# Reading the interface between a minibinder and a DUF2267 protein

The starting design is a helical, 65-residue minibinder against a bacterial DUF2267 domain-containing protein.

Target sequence: MSATGLDVFDTTLHKTNAWLKELMEELGLHDRHDAYHALRATLHALRDRLPIEEIAQLGAQLPMLVRGFYYEGWDPTDTPLRDRRPEAFLALVAQEFPSDELIDPEPIARAVFRVLARRVSEGEIEDVKHVLPAGIREFWP

Starting binder: SFLKNLKIDPLAALVPLYKFYGLSEKEIREEIARKAKKRGLNDKDLKEVFERHERDMGEDAEASQ

The binder's first helix lies along the target, from F2 against target E53 to Y21, which hydrogen-bonds to target Y36 and E72. Its third helix covers target V8 and M64 and forms a salt bridge with target R67.

All structures here are modeled, and every binding effect is a prediction drawn from them. Mutations are always in the binder, and each variant is compared with the baseline, the best design so far.

## 1. L14M

L14, in the first helix, packs against target E72. The predicted effect of L14M on binding is negative. The variant has no reliable pose, so contacts cannot explain the loss, and leucine stays.

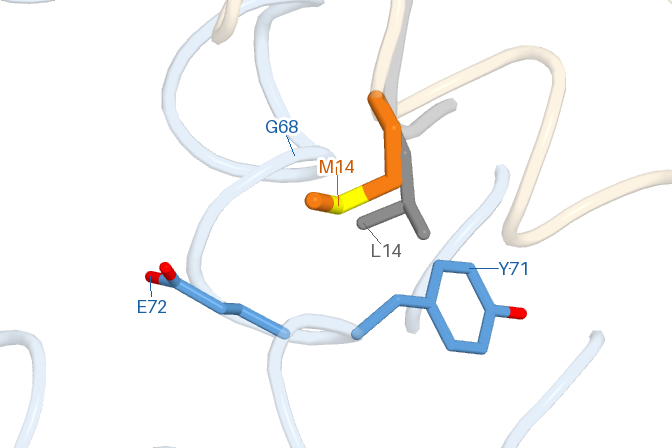
L14M near target G68, Y71 and E72, with the old side chain gray, the new one orange and target residues blue. Each close-up shows one of several predicted models, with close polar atoms joined by dashes; the text follows the consensus of the predictions, so the two can differ.

## 2. F2M + E54R

F2 rests on target E53, while E54, in the third helix, makes no lasting contact. For F2M + E54R, the model expects binding to hold. Neither new residue touches the target consistently, suggesting that F2's contact contributes little here. The baseline is unchanged.

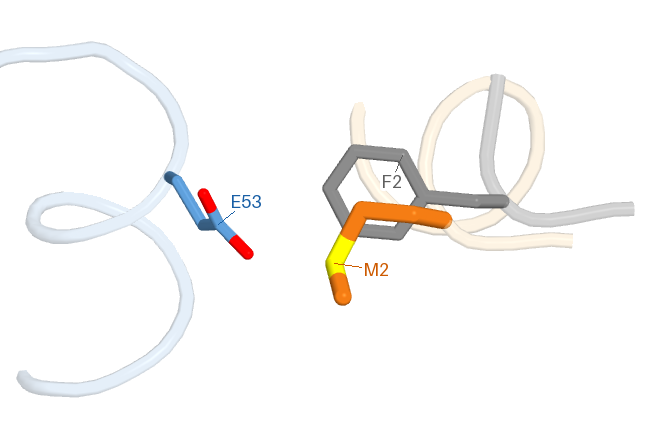
F2M beside target E53.

## 3. F20W

F20, in the first helix, packs against target L13 and L65. F20W is predicted to bind about as well as the baseline. Tryptophan keeps L65 and trades L13 for target Y36, so the site seems to accept a larger ring without rewarding it. Phenylalanine stays.

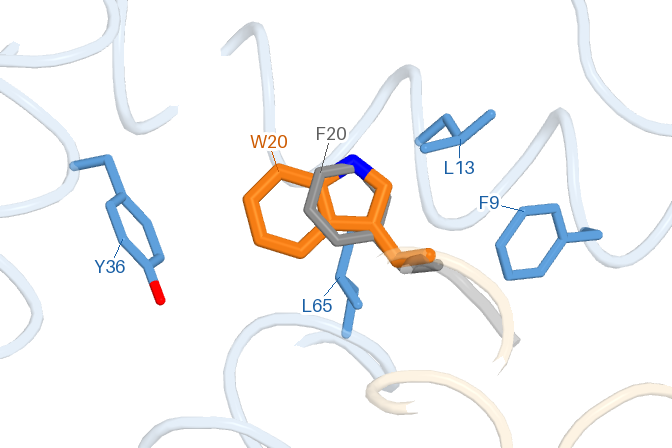
F20W among target F9, L13, Y36 and L65.

## 4. P16Y + Y21N

P16 touches target M64, and Y21 hydrogen-bonds to target Y36 and E72. The computed effect of P16Y + Y21N is negative, and no convincing pose emerges. Tyrosine may crowd position 16, or the shorter asparagine may miss Y21's partners. The two cannot be separated, and neither is kept.

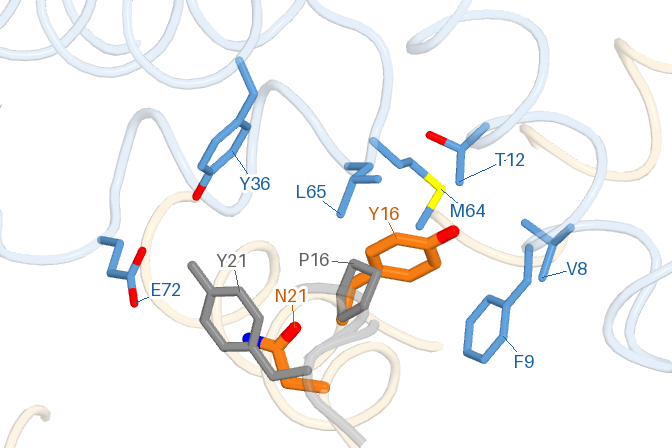
P16Y + Y21N near target F9, Y36, M64 and E72.

## 5. A61L

A61, in the third helix, sits against target V8. With A61L, binding is expected to stay level. Leucine only grazes target A3, V8 and T11. Binder D60 gains contact with target K15, while binder Y21 loses its hydrogen bond to target Y36. These shifts may cancel out, and alanine stays.

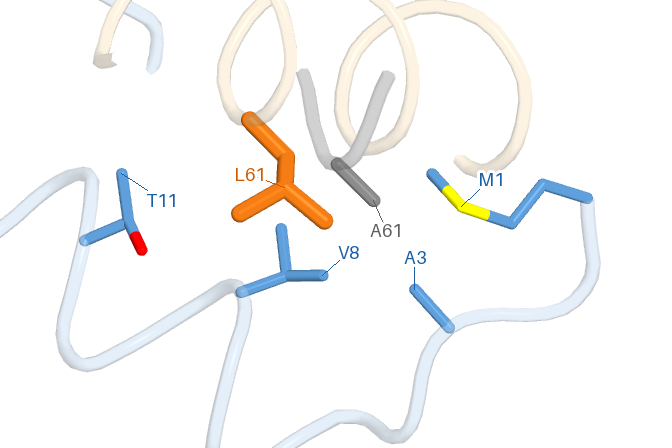
A61L near target A3, V8 and T11.

## 6. P10V

P10, in the first helix, lies against target Y71 and W74. P10V is predicted to be a much stronger binder and becomes the baseline.

Valine touches the same rings. Binder F2 now reaches target I52 and A56, and binder L3 reaches target P76, though L14 leaves target E72. Proline lacks the backbone NH used in helical hydrogen bonding, so valine may let the helix settle better while still fitting the site.

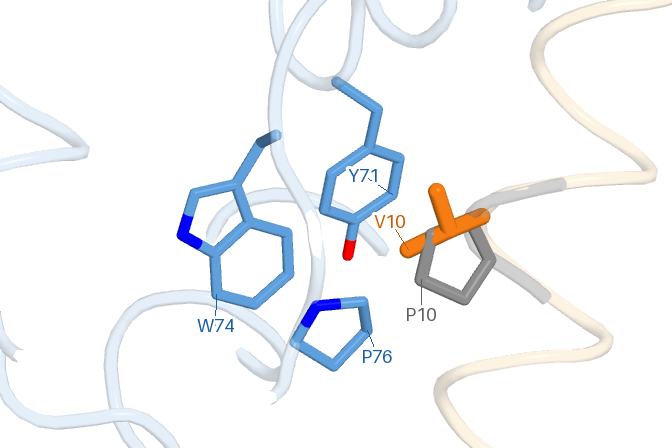
P10V beside target Y71, W74 and P76.

## 7. L6D

L6, a turn earlier, nestles among target I52, A56, W74 and P76. The modeled effect of L6D is strongly negative, leaving no dependable pose. Aspartate would probably have to bury its charge in a hydrophobic patch, giving up water for little in return. Leucine stays.

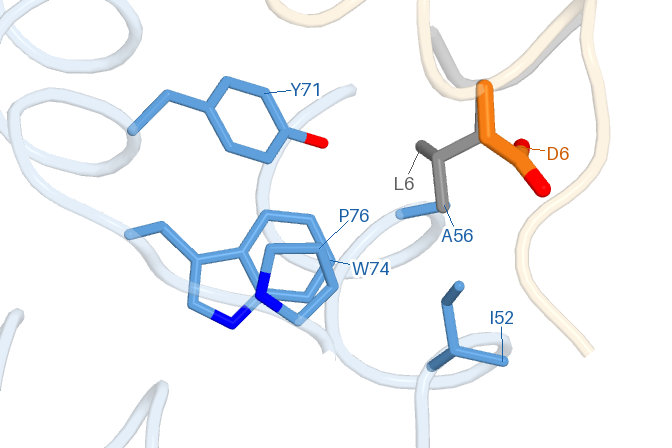
L6D among target I52, A56, Y71, W74 and P76.

## 8. L17A

L17, in the first helix, covers target G68, F69 and E72. For L17A, the model expects little change in binding. Alanine keeps only G68, but binder L14 returns to target E72, perhaps compensating. The mutation is not adopted.

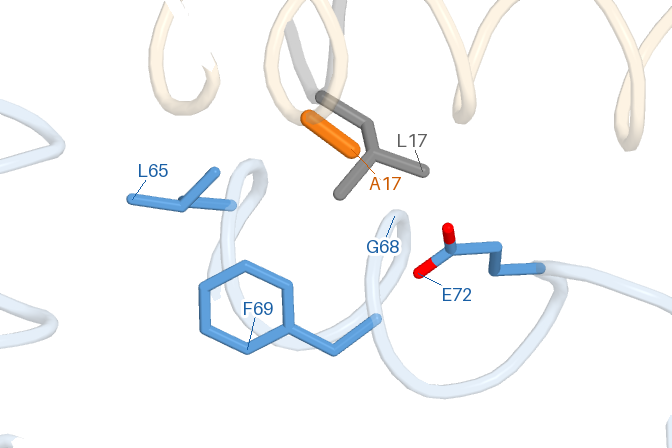
L17A facing target L65, G68, F69 and E72.

## 9. K19E + M57V

K19, in the first helix, packs on target F9. M57, in the third, meets target G5, V8 and M64. K19E + M57V is predicted to bind more weakly than the baseline and is dropped. Glutamate scarcely reaches F9, valine loses G5, and binder F20 loses target F69. Either mutation could be responsible.

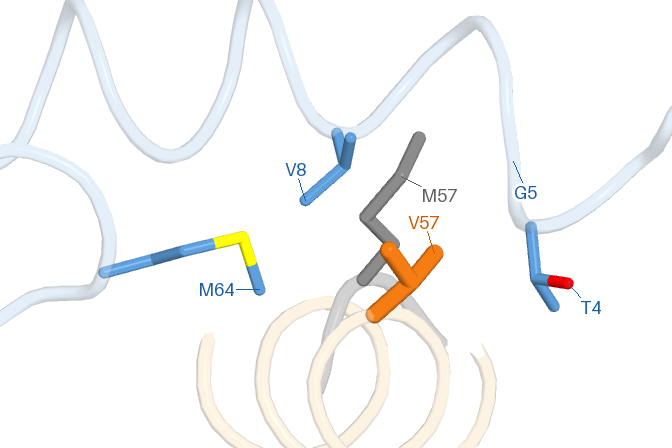
M57V near target T4, G5, V8 and M64.

## 10. M57V

Here M57 alone changes, at its site against target G5, V8 and M64. The predicted effect of M57V is neutral, and methionine stays. Valine retains V8 and M64, so the G5 contact looks dispensable. The previous loss therefore points to K19E, alone or in combination.

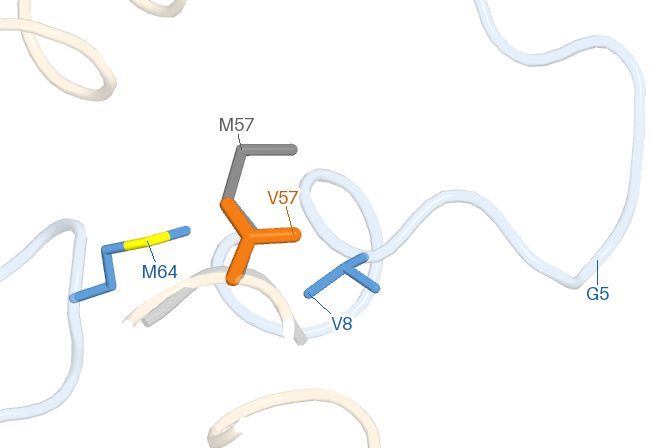
M57V beside target G5, V8 and M64.

## 11. V10I

V10 packs against target Y71 and W74. For V10I, the model expects binding to fall sharply, so valine stays. Isoleucine touches both rings, but binder K7 loses target P76 and binder F20 loses target F69. One extra carbon may be enough to displace the helix.

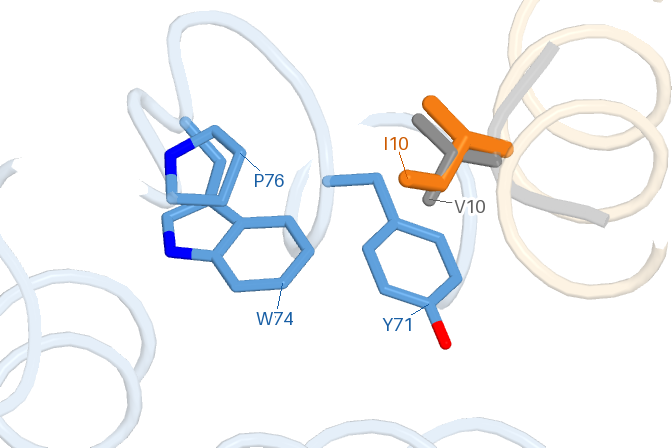
V10I against target Y71, W74 and P76.

## 12. D60E

D60, in the third helix, packs on target M64 and forms a salt bridge with target K15. D60E is a stronger binder in the model and becomes the baseline.

Glutamate keeps the salt bridge, adds packing against target V8, T12 and P63, and hydrogen-bonds to target T12 and the backbone of M64. Its own backbone bonds to K15. The longer side chain probably carries the same charge to partners that aspartate cannot reach.

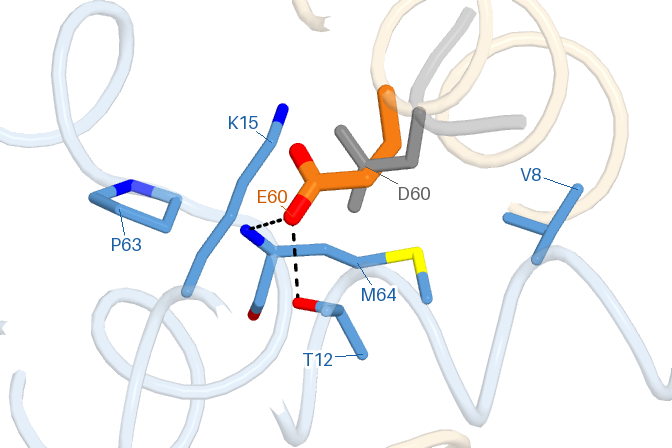
D60E among target V8, T12, K15, P63 and M64.

## 13. V10I

V10 still meets target Y71 and W74, now in a binder carrying E60. The computed effect of V10I on this baseline is negative, and valine stays. Isoleucine adds target P76, and binder L6 gains target Y71. These extra contacts do not explain the decline, but a tight size limit would fit both isoleucine results.

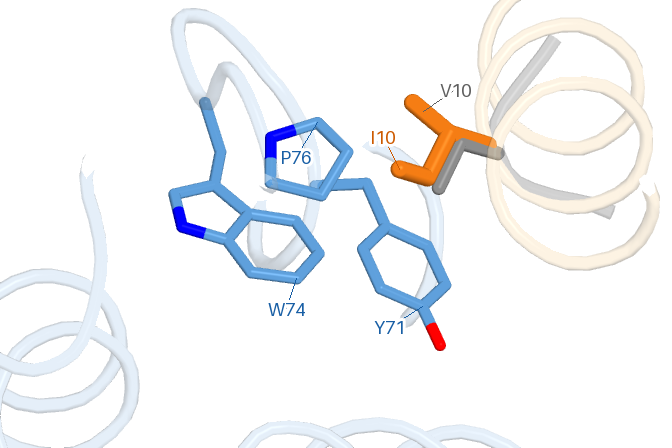
V10I near target Y71, W74 and P76.

## 14. E25Q

E25, in the second helix, has no persistent target contact. For E25Q, the model expects binding to hold. Glutamine makes none either, which probably explains why removing the charge matters little. The baseline stands.

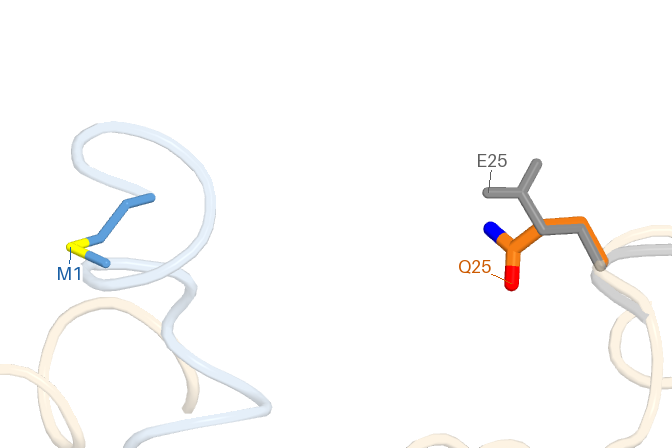
E25Q shown with target M1.

## 15. K19Q

K19 lies against target F9. K19Q is predicted to be about as effective a binder as the baseline and is not adopted. Glutamine keeps F9 and adds target M1. A positive charge thus seems unnecessary here, although the K19E result suggests that a negative one may be unwelcome.

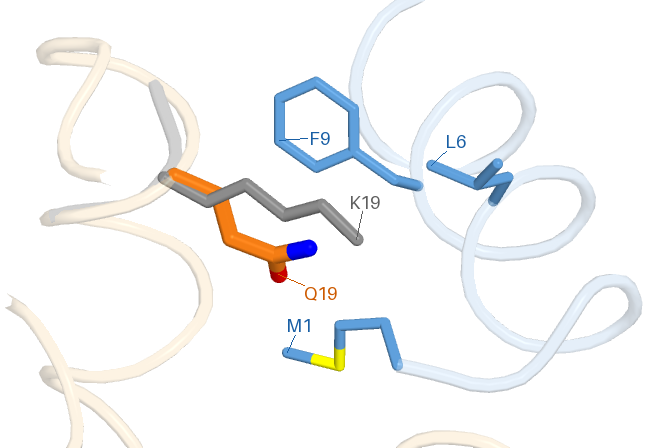
K19Q near target M1, L6 and F9.

## 16. P16V + D56L

P16 touches target M64, and D56, in the third helix, forms a salt bridge with target R67. The predicted effect of P16V + D56L is positive, and the pair enters the baseline.

Valine packs on target F9 and M64, while leucine trades the salt bridge for M64. Binder M57 gains target F9 and T12, and binder A61 gains target V8. E60 loses target V8, along with its salt bridge and backbone hydrogen bond to K15. Better hydrophobic cover around M64 may outweigh these losses, and removing proline may help the helix, but neither mutation can be credited alone.

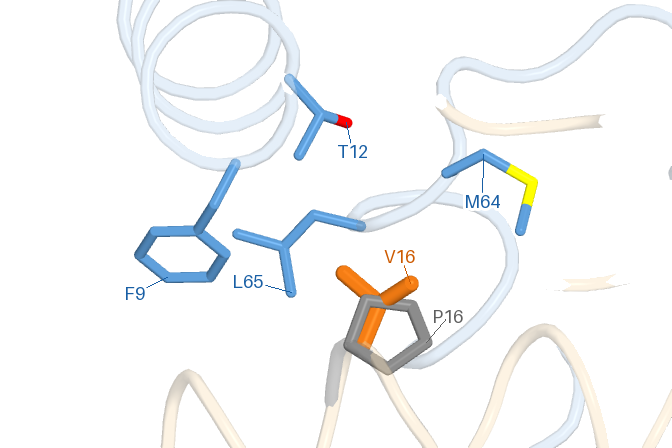
P16V among target F9, T12, M64 and L65.

## What the target asks of a binder

The best design carries P10V + P16V + D56L + D60E. It has a confidently modeled interface and is predicted to bind far better than the start.

Final binder: SFLKNLKIDVLAALVVLYKFYGLSEKEIREEIARKAKKRGLNDKDLKEVFERHERLMGEEAEASQ

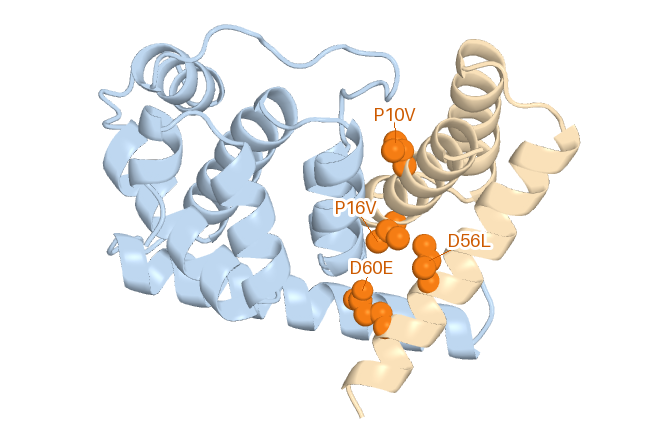
The final complex, with the target pale blue, the binder pale orange and side chains that differ from the start as orange spheres.

The predictions favor a closely fitted hydrophobic face on the binder's first helix. Position 6 suits leucine, against target I52, A56, W74 and P76. Position 10 prefers valine to both proline and isoleucine, against target Y71 and W74. Binder F20 and Y21 supply aromatic packing and hydrogen bonds farther along, although tryptophan also serves at 20 and Y21 is never changed alone.

Around target M64, the predictions favor binder V16 and L56 as a pair, with glutamate at 60 reaching target T12 and the M64 backbone. Binder positions 17, 25, 57 and 61 tolerate the replacements tried, and 19 accepts glutamine.

The models argue against aspartate at 6, extra bulk at 10, methionine at 14, the P16Y + Y21N pair and probably glutamate at 19. Across these variants, fit appears to matter more than simply touching more of the target.